The target was a DUF1893 domain-containing protein from Borreliaceae.

Target sequence: MISGLNPTLRLFKDHKILYSNMERGLKPLLEVDNFINKYIQNKEGLEIYDKVVGKAAAVIIYNIGLQNVQAGVVSQPAKDFLESRGIKVAYKKLVEKINDRAESLIESLENPEEVYKYMIKRGIIVNNL

Starting binder: DSERIYLVLDADEDVSEADWREMESIEIELRKRGYKASVAVLEVTPEELRRNREKILRLLRAA

This is the structural model for those sequences.
């Protein structure tokens, strides 16, 4: 009924919440990737909820290997990217763009590897291999 | 980098929305104190769960 908090990201498997992260930005997506790799044996039935999905988030979601995404807000470029790769997107609100200068450049990049390299160069994410 | 602190909920129990809210509130508090934290449902023994709770309490008191 009432949450009292609005998580940035939740991971679901078969309609059960398995993971929640309240950090801002893209960190929750990177951390849920680590959680999945460490603790989840079978990715079937996994679905992610993310509060705001721009193209940067969409690329990270794609690299995690999920087929279903729920968004509070999704941008048109993120939706187009995810659907073009066969990822189903449900959302409460669709917007033309996320108001962020980095997102504008990322929207023009079609190659996920280029998006990752850009995000690392800008310090948006950390290259931690 | 520092180790991520998991606030563990037992996979073998029915986890209520109130339990989730409580753990998410603690996650925020730990982050204010400089810790990396997430809430996760994991398969754990009773001893592992107790140790997780004791660790969390120590971190909250050490502020």
């Amino acid at each position: 009924m009432i949450s009292g908090l609005n998580p940035t990201l939740r991971l679901f498997k078969d309609h059960k919440i398995l993971y929640s992260n309240m950090e801002r930005g893209l960190k929750p997506l990177l951390e849920v990737d680590n959680f999945i790799n460490k603790y989840i044996q079978n990715k079937e039935g996994l679905e992610i909820y993310d509060k705001v999905v721009g193209k940067a988030a969409a690329v990270i979601i794609y690299n995690i290997g999920l087929q279903n995404v729920q968004a509070g807000v999704v941008s048109q470029p993120a939706k187009d990217f995810l659907e073009s790769r066969g990822i189903k997107v449900a959302y409460k609100k669709l917007v033309e763009k996320i108001n962020d200068r980095a997102e504008s450049l990322i929207e023009s990049l079609e190659n996920p590897e280029e998006v990752y390299k850009y995000m690392i160069k800008r310090g948006i994410i950390v290259n931690n291999l | 980098d520092s180790e991520r602190i998991y606030l563990v909920l037992d996979a073998d129990e029915d986890v209520s929305e109130a339990d989730w809210r409580e753990m998410e509130s603690i996650e925020i508090e730990l982050r204010k104190r400089g810790y990396k934290a997430s809430v996760a449902v994991l398969e754990v023994t009773p001893e592992e769960l107790r140790r997780n709770r004791e660790k969390i309490l120590r971190l909250l008191r050490a502020a």

Every structure and outcome described here was predicted by a model, not measured in an experiment.

The first round changed binder Arg4 to Glu and Arg31 to Lys. Arg4, in a loop, had formed salt bridges with target Glu23 and Glu31, while Arg31, on the first helix, lay against target Met22 and Glu23. Once the pair was introduced, the design became a far weaker binder in the prediction. It could not be placed reliably on the target, plausibly in part because Glu4 brought a negative charge toward two carboxylates.

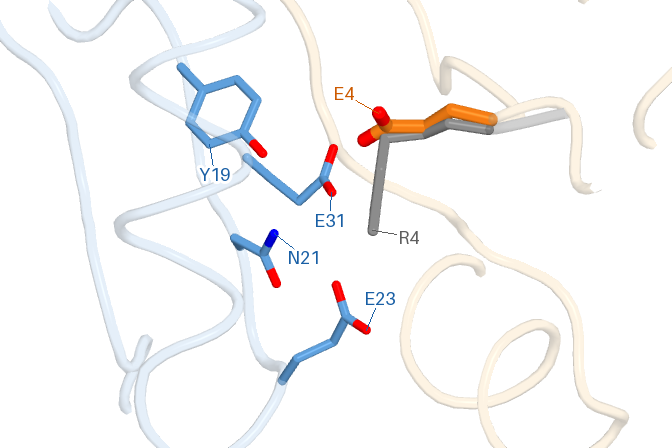
Arg4 to Glu is overlaid on the earlier pose, with the old side chain gray, the new one orange, and target residues including Glu23 and Glu31 blue. In every panel, a dashed line is a polar contact in that particular model; some don't hold up in repeat predictions, and the text doesn't count them.

Round two, again from the starting design, combined Arg4 to His with Ala40 to Met, on the binder's second strand, where the alanine had touched target Phe35. These substitutions were expected to weaken the complex. No dependable pose emerged. Histidine, short and mostly neutral, probably could not replace the arginine's salt bridges, and methionine may have crowded the phenyl ring.

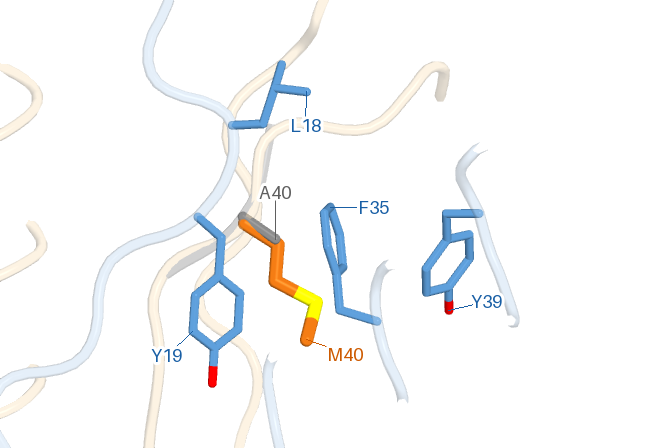
Ala40 to Met is shown with target Leu18, Tyr19, Phe35 and Tyr39.

Round three altered the binder's first helix with Glu17 to Leu, Glu24 to Leu and Arg31 to Glu. Glu17 had only grazed target Ile2, but Glu24 had a salt bridge to target Arg10 and a hydrogen bond to target Ser20. The short version: likely worse binding. The new contacts were uncertain, though leucine could make neither polar interaction, and an acid at binder position 31 may have repelled target Glu23.

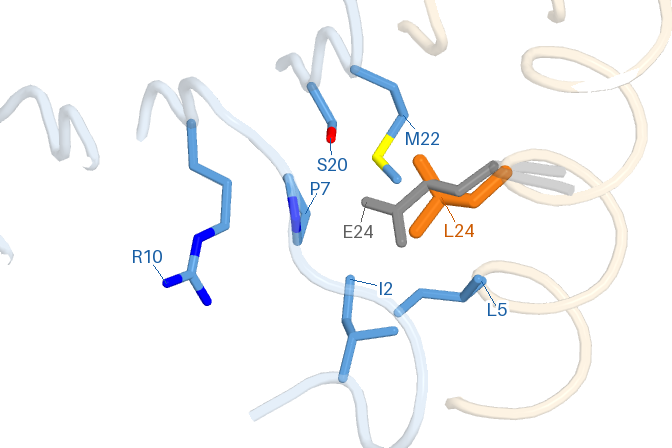
Glu24 to Leu is shown with target residues including Arg10, Ser20 and Met22.

Round four brought Glu17 to Lys, Ser38 to Glu and Leu42 to Gly. On the binder's second strand, Ser38 had hydrogen-bonded to target Tyr19 and Asn21, and Leu42 had rested on target Phe35 and Tyr39. With these applied, predicted binding was greatly reduced. The pose was unresolved, but glycine presumably gave up hydrophobic contact and loosened the strand, while glutamate may have been too long for the serine's place.

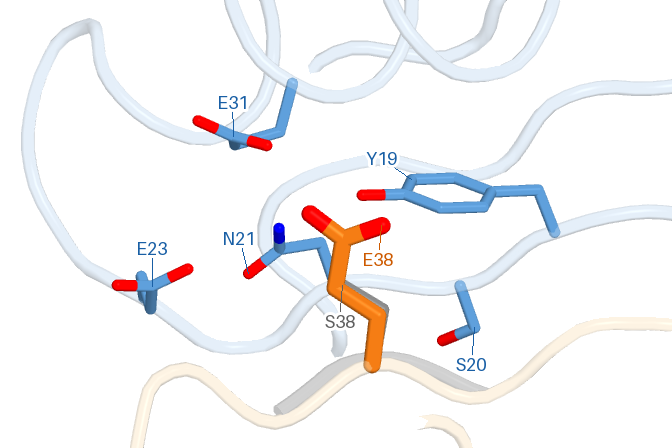
Ser38 to Glu is overlaid on the earlier pose near target Tyr19, Ser20 and Asn21.

Round five made Tyr6 to Ile, Val39 to Leu and Val41 to Trp. Tyr6, on the binder's first strand, had leaned on target Phe35 and Tyr39, and the valines had made backbone hydrogen bonds to target Ser20 and Leu18, respectively. Once these went in, the modelled binder became much weaker. It had no settled position. Backbone bonds require two strands to lie close, and larger side chains may have held them apart.

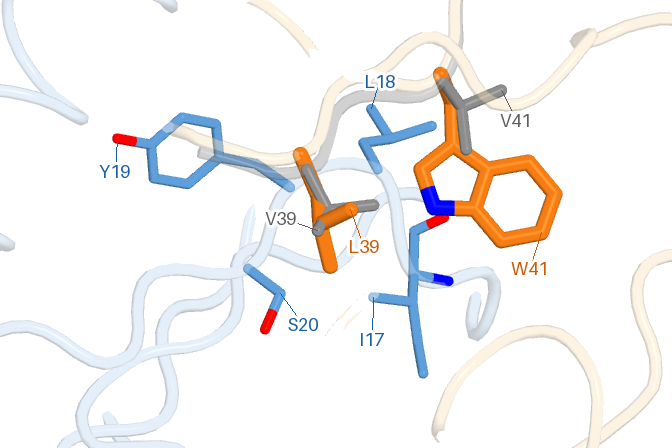
Val41 to Trp and Val39 to Leu are overlaid on the earlier pose beside target Ile17 through Ser20.

Round six paired Tyr6 to Arg with Ala40 to Ile, replacing two binder residues that had both touched target Phe35. The pair was expected to weaken the complex severely. With no trustworthy pose, the reason was a guess: a charge and a bulky branched side chain may have fitted poorly against this aromatic patch.

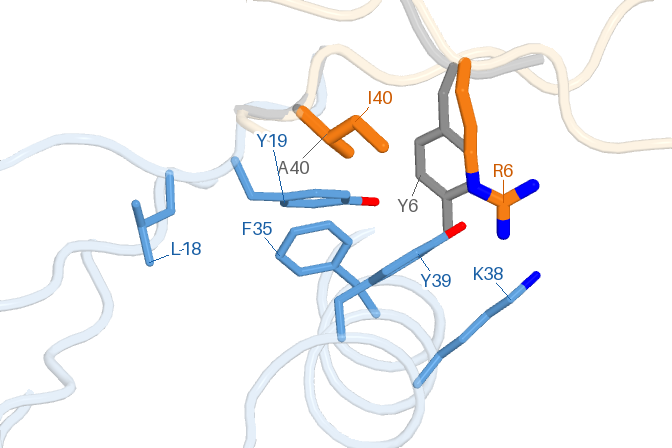
Ala40 to Ile and Tyr6 to Arg are overlaid on the earlier pose near target Tyr19, Phe35 and Tyr39.

Round seven tried Glu27 to Arg, Val39 to Asn and Leu42 to Phe. Glu27, on the binder's first helix, had touched target Asn21 and hydrogen-bonded to the backbone of target Met22; the other two served the strand pairing and the aromatic patch. In short, the prediction was much worse binding. No clear arrangement emerged. Asparagine favors strands less than valine does, which could have contributed.

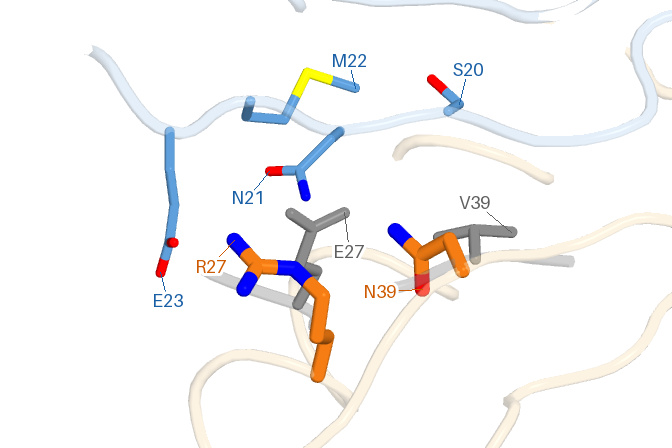
Glu27 to Arg and Val39 to Asn are shown with target Ser20 through Glu23.

Round eight combined Arg4 to Glu with Leu42 to Gly, altering the binder's contacts with target Glu23 and Glu31 and with target Phe35 and Tyr39. With both applied, binding was predicted to fall. The pose was again doubtful. Charge repulsion and lost packing were plausible causes, though they did not explain why the loss was milder than in rounds one and four.

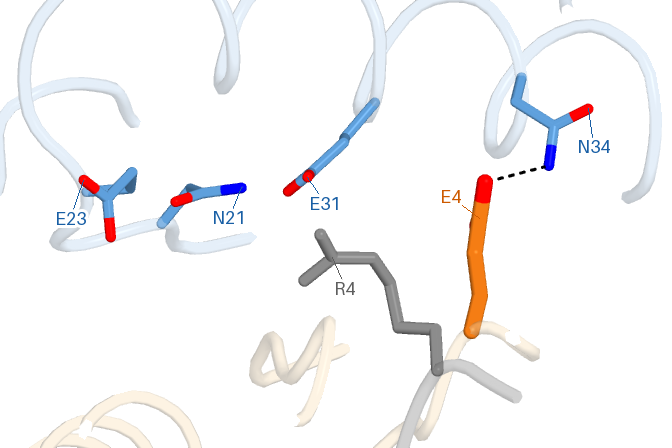
Arg4 to Glu is shown with target Asn21, Glu23, Glu31 and Asn34.

Round nine made Ile28 to Leu and Val41 to Ala. Ile28, on the binder's first helix, had sat against target Leu5 and Met22, and Val41 against target Leu18. Once these were introduced, the design became a far tighter binder in the model, and was carried forward as the current lead.

Binder Ala41 kept both the backbone bond and the packing with target Leu18. Binder Leu28 only brushed target Leu5, and binder Arg21 came near the like-charged target Arg10, so the contacts did not explain the gain. Perhaps a smaller side chain at position 41 let the strands settle together, but neither substitution was tested alone.

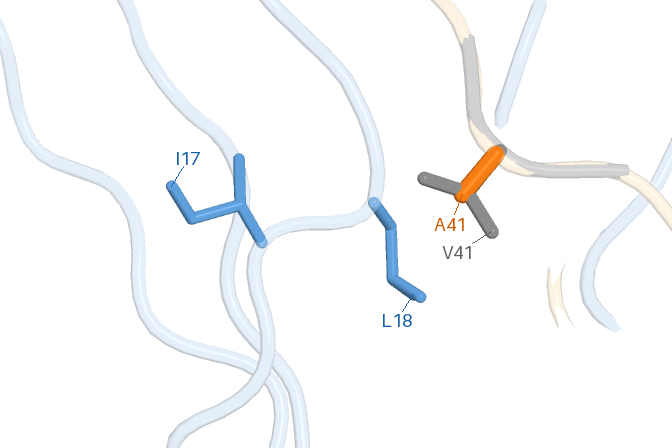
Val41 to Ala is shown with target Ile17 and Leu18.

Round ten changed Glu13 to Pro, in a binder loop that had skimmed target Lys16, and Ala41 to Glu, opposite target Leu18. This combination was expected to weaken the complex greatly. The binder could not be located with confidence. A carboxylate beside the target's leucine was probably unfavorable, and proline may have strained the loop.

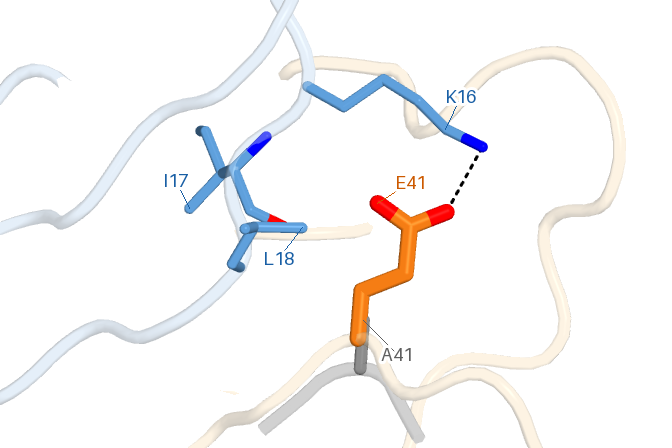
Ala41 to Glu is shown with target Lys16, Ile17 and Leu18.

Round eleven introduced Arg4 to Leu, Leu7 to Ile and Ala37 to Met. Arg4 had bridged target Glu23 and Glu31; on the binder's strands, Leu7 had no lasting contact and Ala37 scarcely reached target Asn21 and Glu23. The short version: likely better binding, and this became the current lead.

Binder Leu4 lay against target Glu31, while Ile7 and Met37 made no steady contact. Binder Tyr6 regained its packing with target Tyr39, and binder Arg31 gained a hydrogen bond to target Asn21. The salt bridges from position 4 therefore seemed dispensable, at least alongside these other changes.

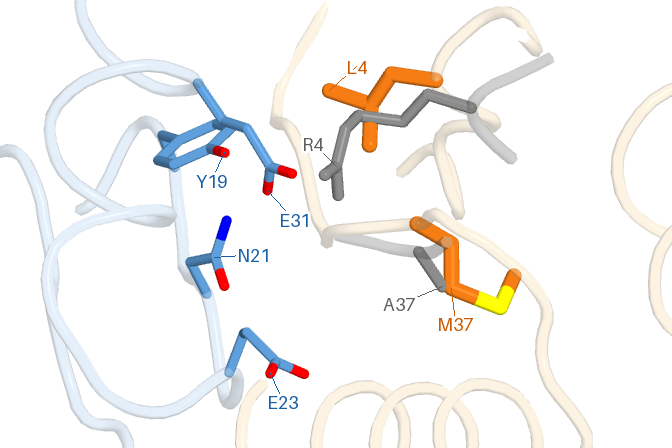
Arg4 to Leu and Ala37 to Met are shown with target Tyr19, Asn21, Glu23 and Glu31.

Round twelve made Glu24 to Asp, Glu27 to Val and Arg31 to Gln. Glu24 had engaged target Arg10, Ser20 and Met22, Glu27 had bonded to the target's Met22 backbone, and Arg31 by then had salt bridges to target Glu23 and Glu31. With these applied, computed binding was sharply reduced.

Binder Asp24 kept its salt bridge and hydrogen bond but stopped packing against target Ser20. Val27 touched only target Met22, and Gln31 kept the bond to target Asn21 without either salt bridge. Shorter reach at position 24 and lost charge at 31 were reasonable suspects.

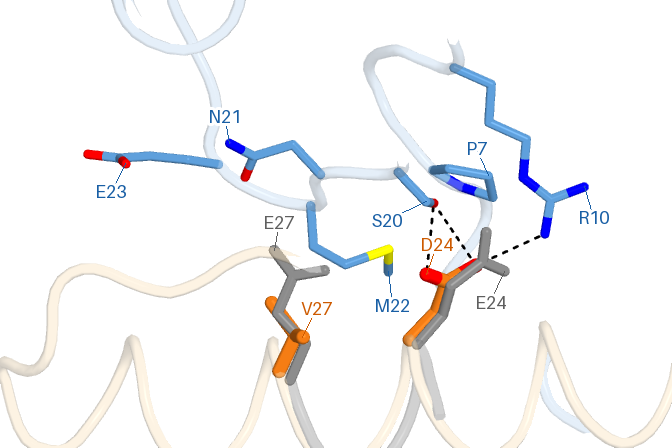
Glu24 to Asp and Glu27 to Val are shown with target residues including Arg10, Ser20 and Met22.

Round thirteen combined Leu28 to Ile, Ser38 to Ala and Ala41 to Val. In the current lead, Leu28 touched target Met22, Ser38 hydrogen-bonded to target Tyr19, and Ala41 paired with target Leu18. Once all three were introduced, the binder became far weaker by prediction.

Ile28 reached target Leu5 again and Val41 kept the strand contacts, but Ala38 lacked the hydrogen bond. A salt bridge that binder Glu17 had acquired with target Arg10 also disappeared. The result agreed with round nine, which it reversed, although the missing hydroxyl may have shared the blame.

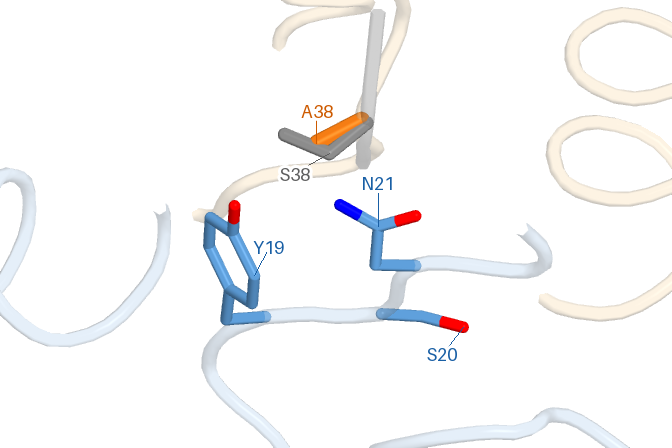
Ser38 to Ala is shown with target Tyr19, Ser20 and Asn21.

Round fourteen tried Glu17 to Gln, Lys36 to Arg and Val39 to Asn. Glu17 had paired with target Arg10, the loop residue Lys36 had touched target Glu31, and Val39 had bonded to the backbone of target Ser20. The set was expected to weaken the complex substantially. It gave no reliable pose. As in round seven, asparagine may have unsettled the strand, and neutral glutamine could not preserve a salt bridge.

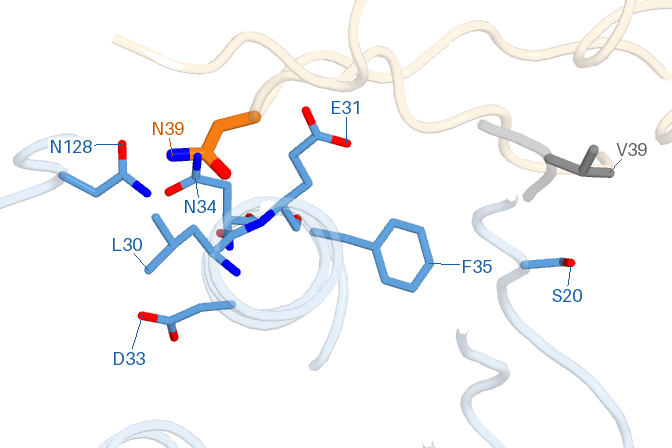
Val39 to Asn is overlaid on the earlier pose, with target residues including Ser20, Glu31 and Phe35.

Round fifteen changed Glu24 to Gly and Glu27 to Ile, where the binder's helix had met target Arg10 and Ser20 through Met22. In brief, binding was predicted to be far worse. The contacts could not be read, but glycine removed a well-connected side chain and probably destabilized the helix too.

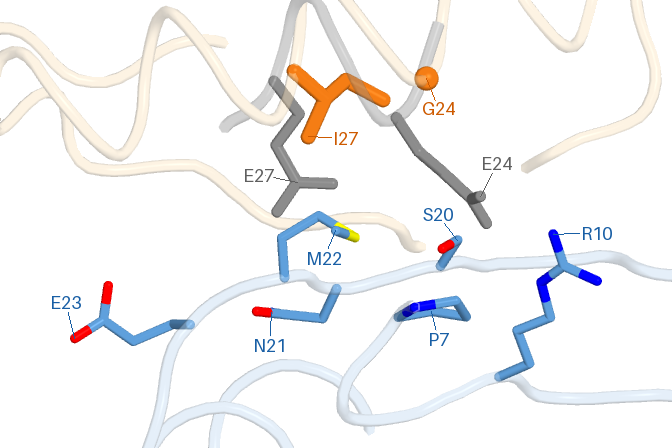
Glu24 to Gly and Glu27 to Ile are overlaid on the earlier pose near target Arg10, Ser20 and Met22.

Round sixteen made Glu13 to Arg, Glu27 to Ala and Lys36 to Arg. Glu13 had no persistent contact, Glu27 lay on target Asn21 and Met22, and Lys36 on target Glu31. With these applied, predicted binding was enhanced, and the variant became the current lead.

Binder Arg36 formed a salt bridge with target Glu31, whereas Arg13 and Ala27 had no steady partner. Binder Leu4 also reached target Asn34, and binder Arg21 hydrogen-bonded to target Asn6. The new salt bridge was an attractive explanation, though not an isolated one. Glu27 appeared expendable, which pointed suspicion toward the accompanying substitutions in rounds seven, twelve and fifteen.

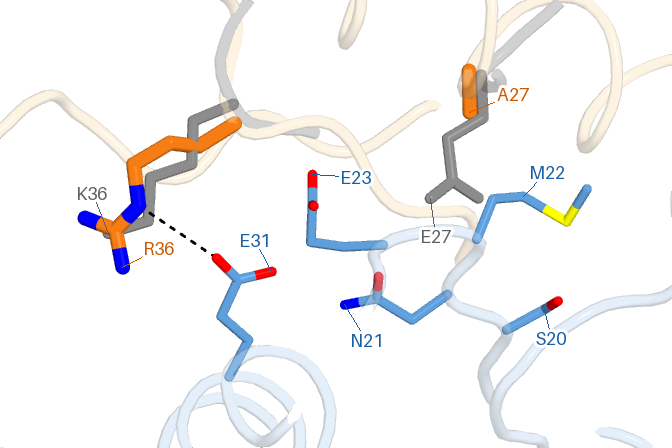
Glu27 to Ala and Lys36 to Arg are shown with target residues including Asn21, Met22 and Glu31.

Round seventeen changed Leu9 to Ile, on the binder's first strand, and Asp12 to Gly, in a loop; neither had held any steady contact with the target. Once they were introduced, the modelled binder became neither appreciably tighter nor weaker, and the current lead stayed. The new residues also lacked stable contacts, probably explaining the indifference.

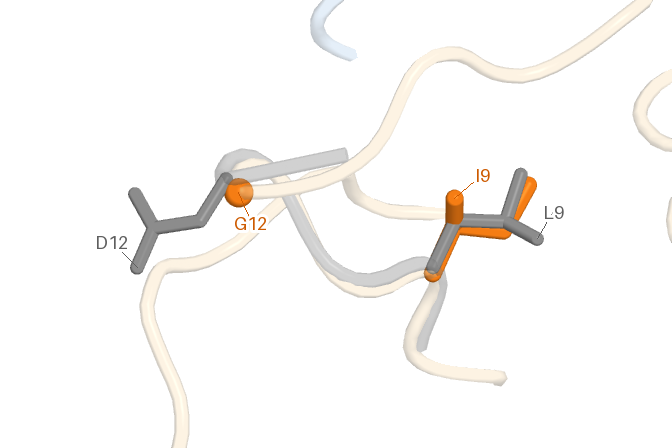
Leu9 to Ile and Asp12 to Gly are shown, with no target residue near enough to draw.

Round eighteen brought Glu24 to Gln, Leu28 to Ile and Ala41 to Gly. Glu24 had engaged target Pro7, Arg10, Ser20 and Met22, Leu28 had touched target Met22, and Ala41 target Leu18. These substitutions were expected to weaken the complex greatly.

Gln24 kept the hydrogen bond to target Ser20 but lost the salt bridge and the Pro7 contact, while Ile28 still met target Met22. Gly41 retained only its backbone bond. Binder Leu4, Tyr6 and Trp20 lost contact with target Asn34, Tyr19 and Leu18, respectively. Removing a charge and a methyl group may thus have loosened the wider interface.

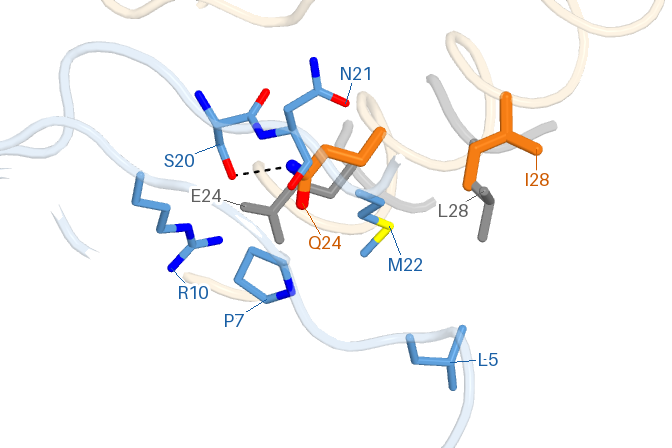
Glu24 to Gln and Leu28 to Ile are shown with target residues including Pro7, Arg10, Ser20 and Met22.

The best design overall came from round sixteen, with a confidently modelled interface and far better predicted binding than the start. It carried Arg4 to Leu, Leu7 to Ile, Glu13 to Arg, Glu27 to Ala, Ile28 to Leu, Lys36 to Arg, Ala37 to Met and Val41 to Ala.

Final binder: DSELIYIVLDADRDVSEADWREMESIALELRKRGYRMSVAALEVTPEELRRNREKILRLLRAA

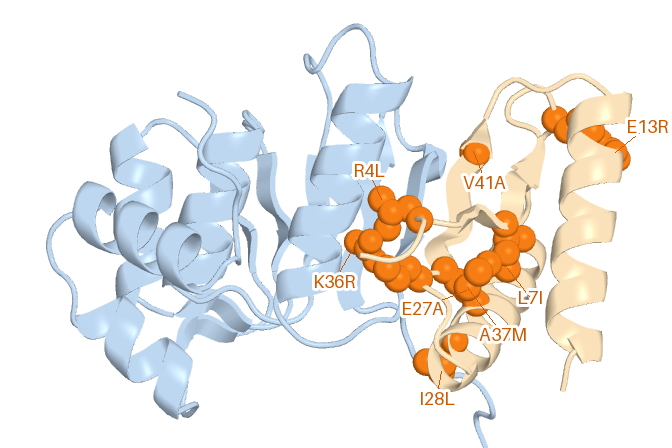
The final complex is shown with the target pale blue, the binder pale orange, and side chains that differ from the start as orange spheres.

The predictions favored a binder strand that paired with target Ser20 and Leu18 through valine at position 39 and alanine at 41, with Ser38 bonding to target Tyr19. Binder Tyr6, Ala40 and Leu42 covered the target's Phe35 and Tyr39 patch, Trp20 lay along target Ile17 through Ser20, and Leu28 met target Met22. Complementary charges completed the site: binder Glu17 and Glu24 toward target Arg10, and binder Arg31 and Arg36 toward the target's Glu23 and Glu31 pair, beside which leucine served at position 4.

The predictions disfavored designs with an acid at binder position 4, 31, 38 or 41, a shortened or neutral residue at 24, asparagine at 39, added bulk at 40 or 41, or glycine at 41 or 42. Because every round changed several residues, each of these preferences remained an inference from combinations.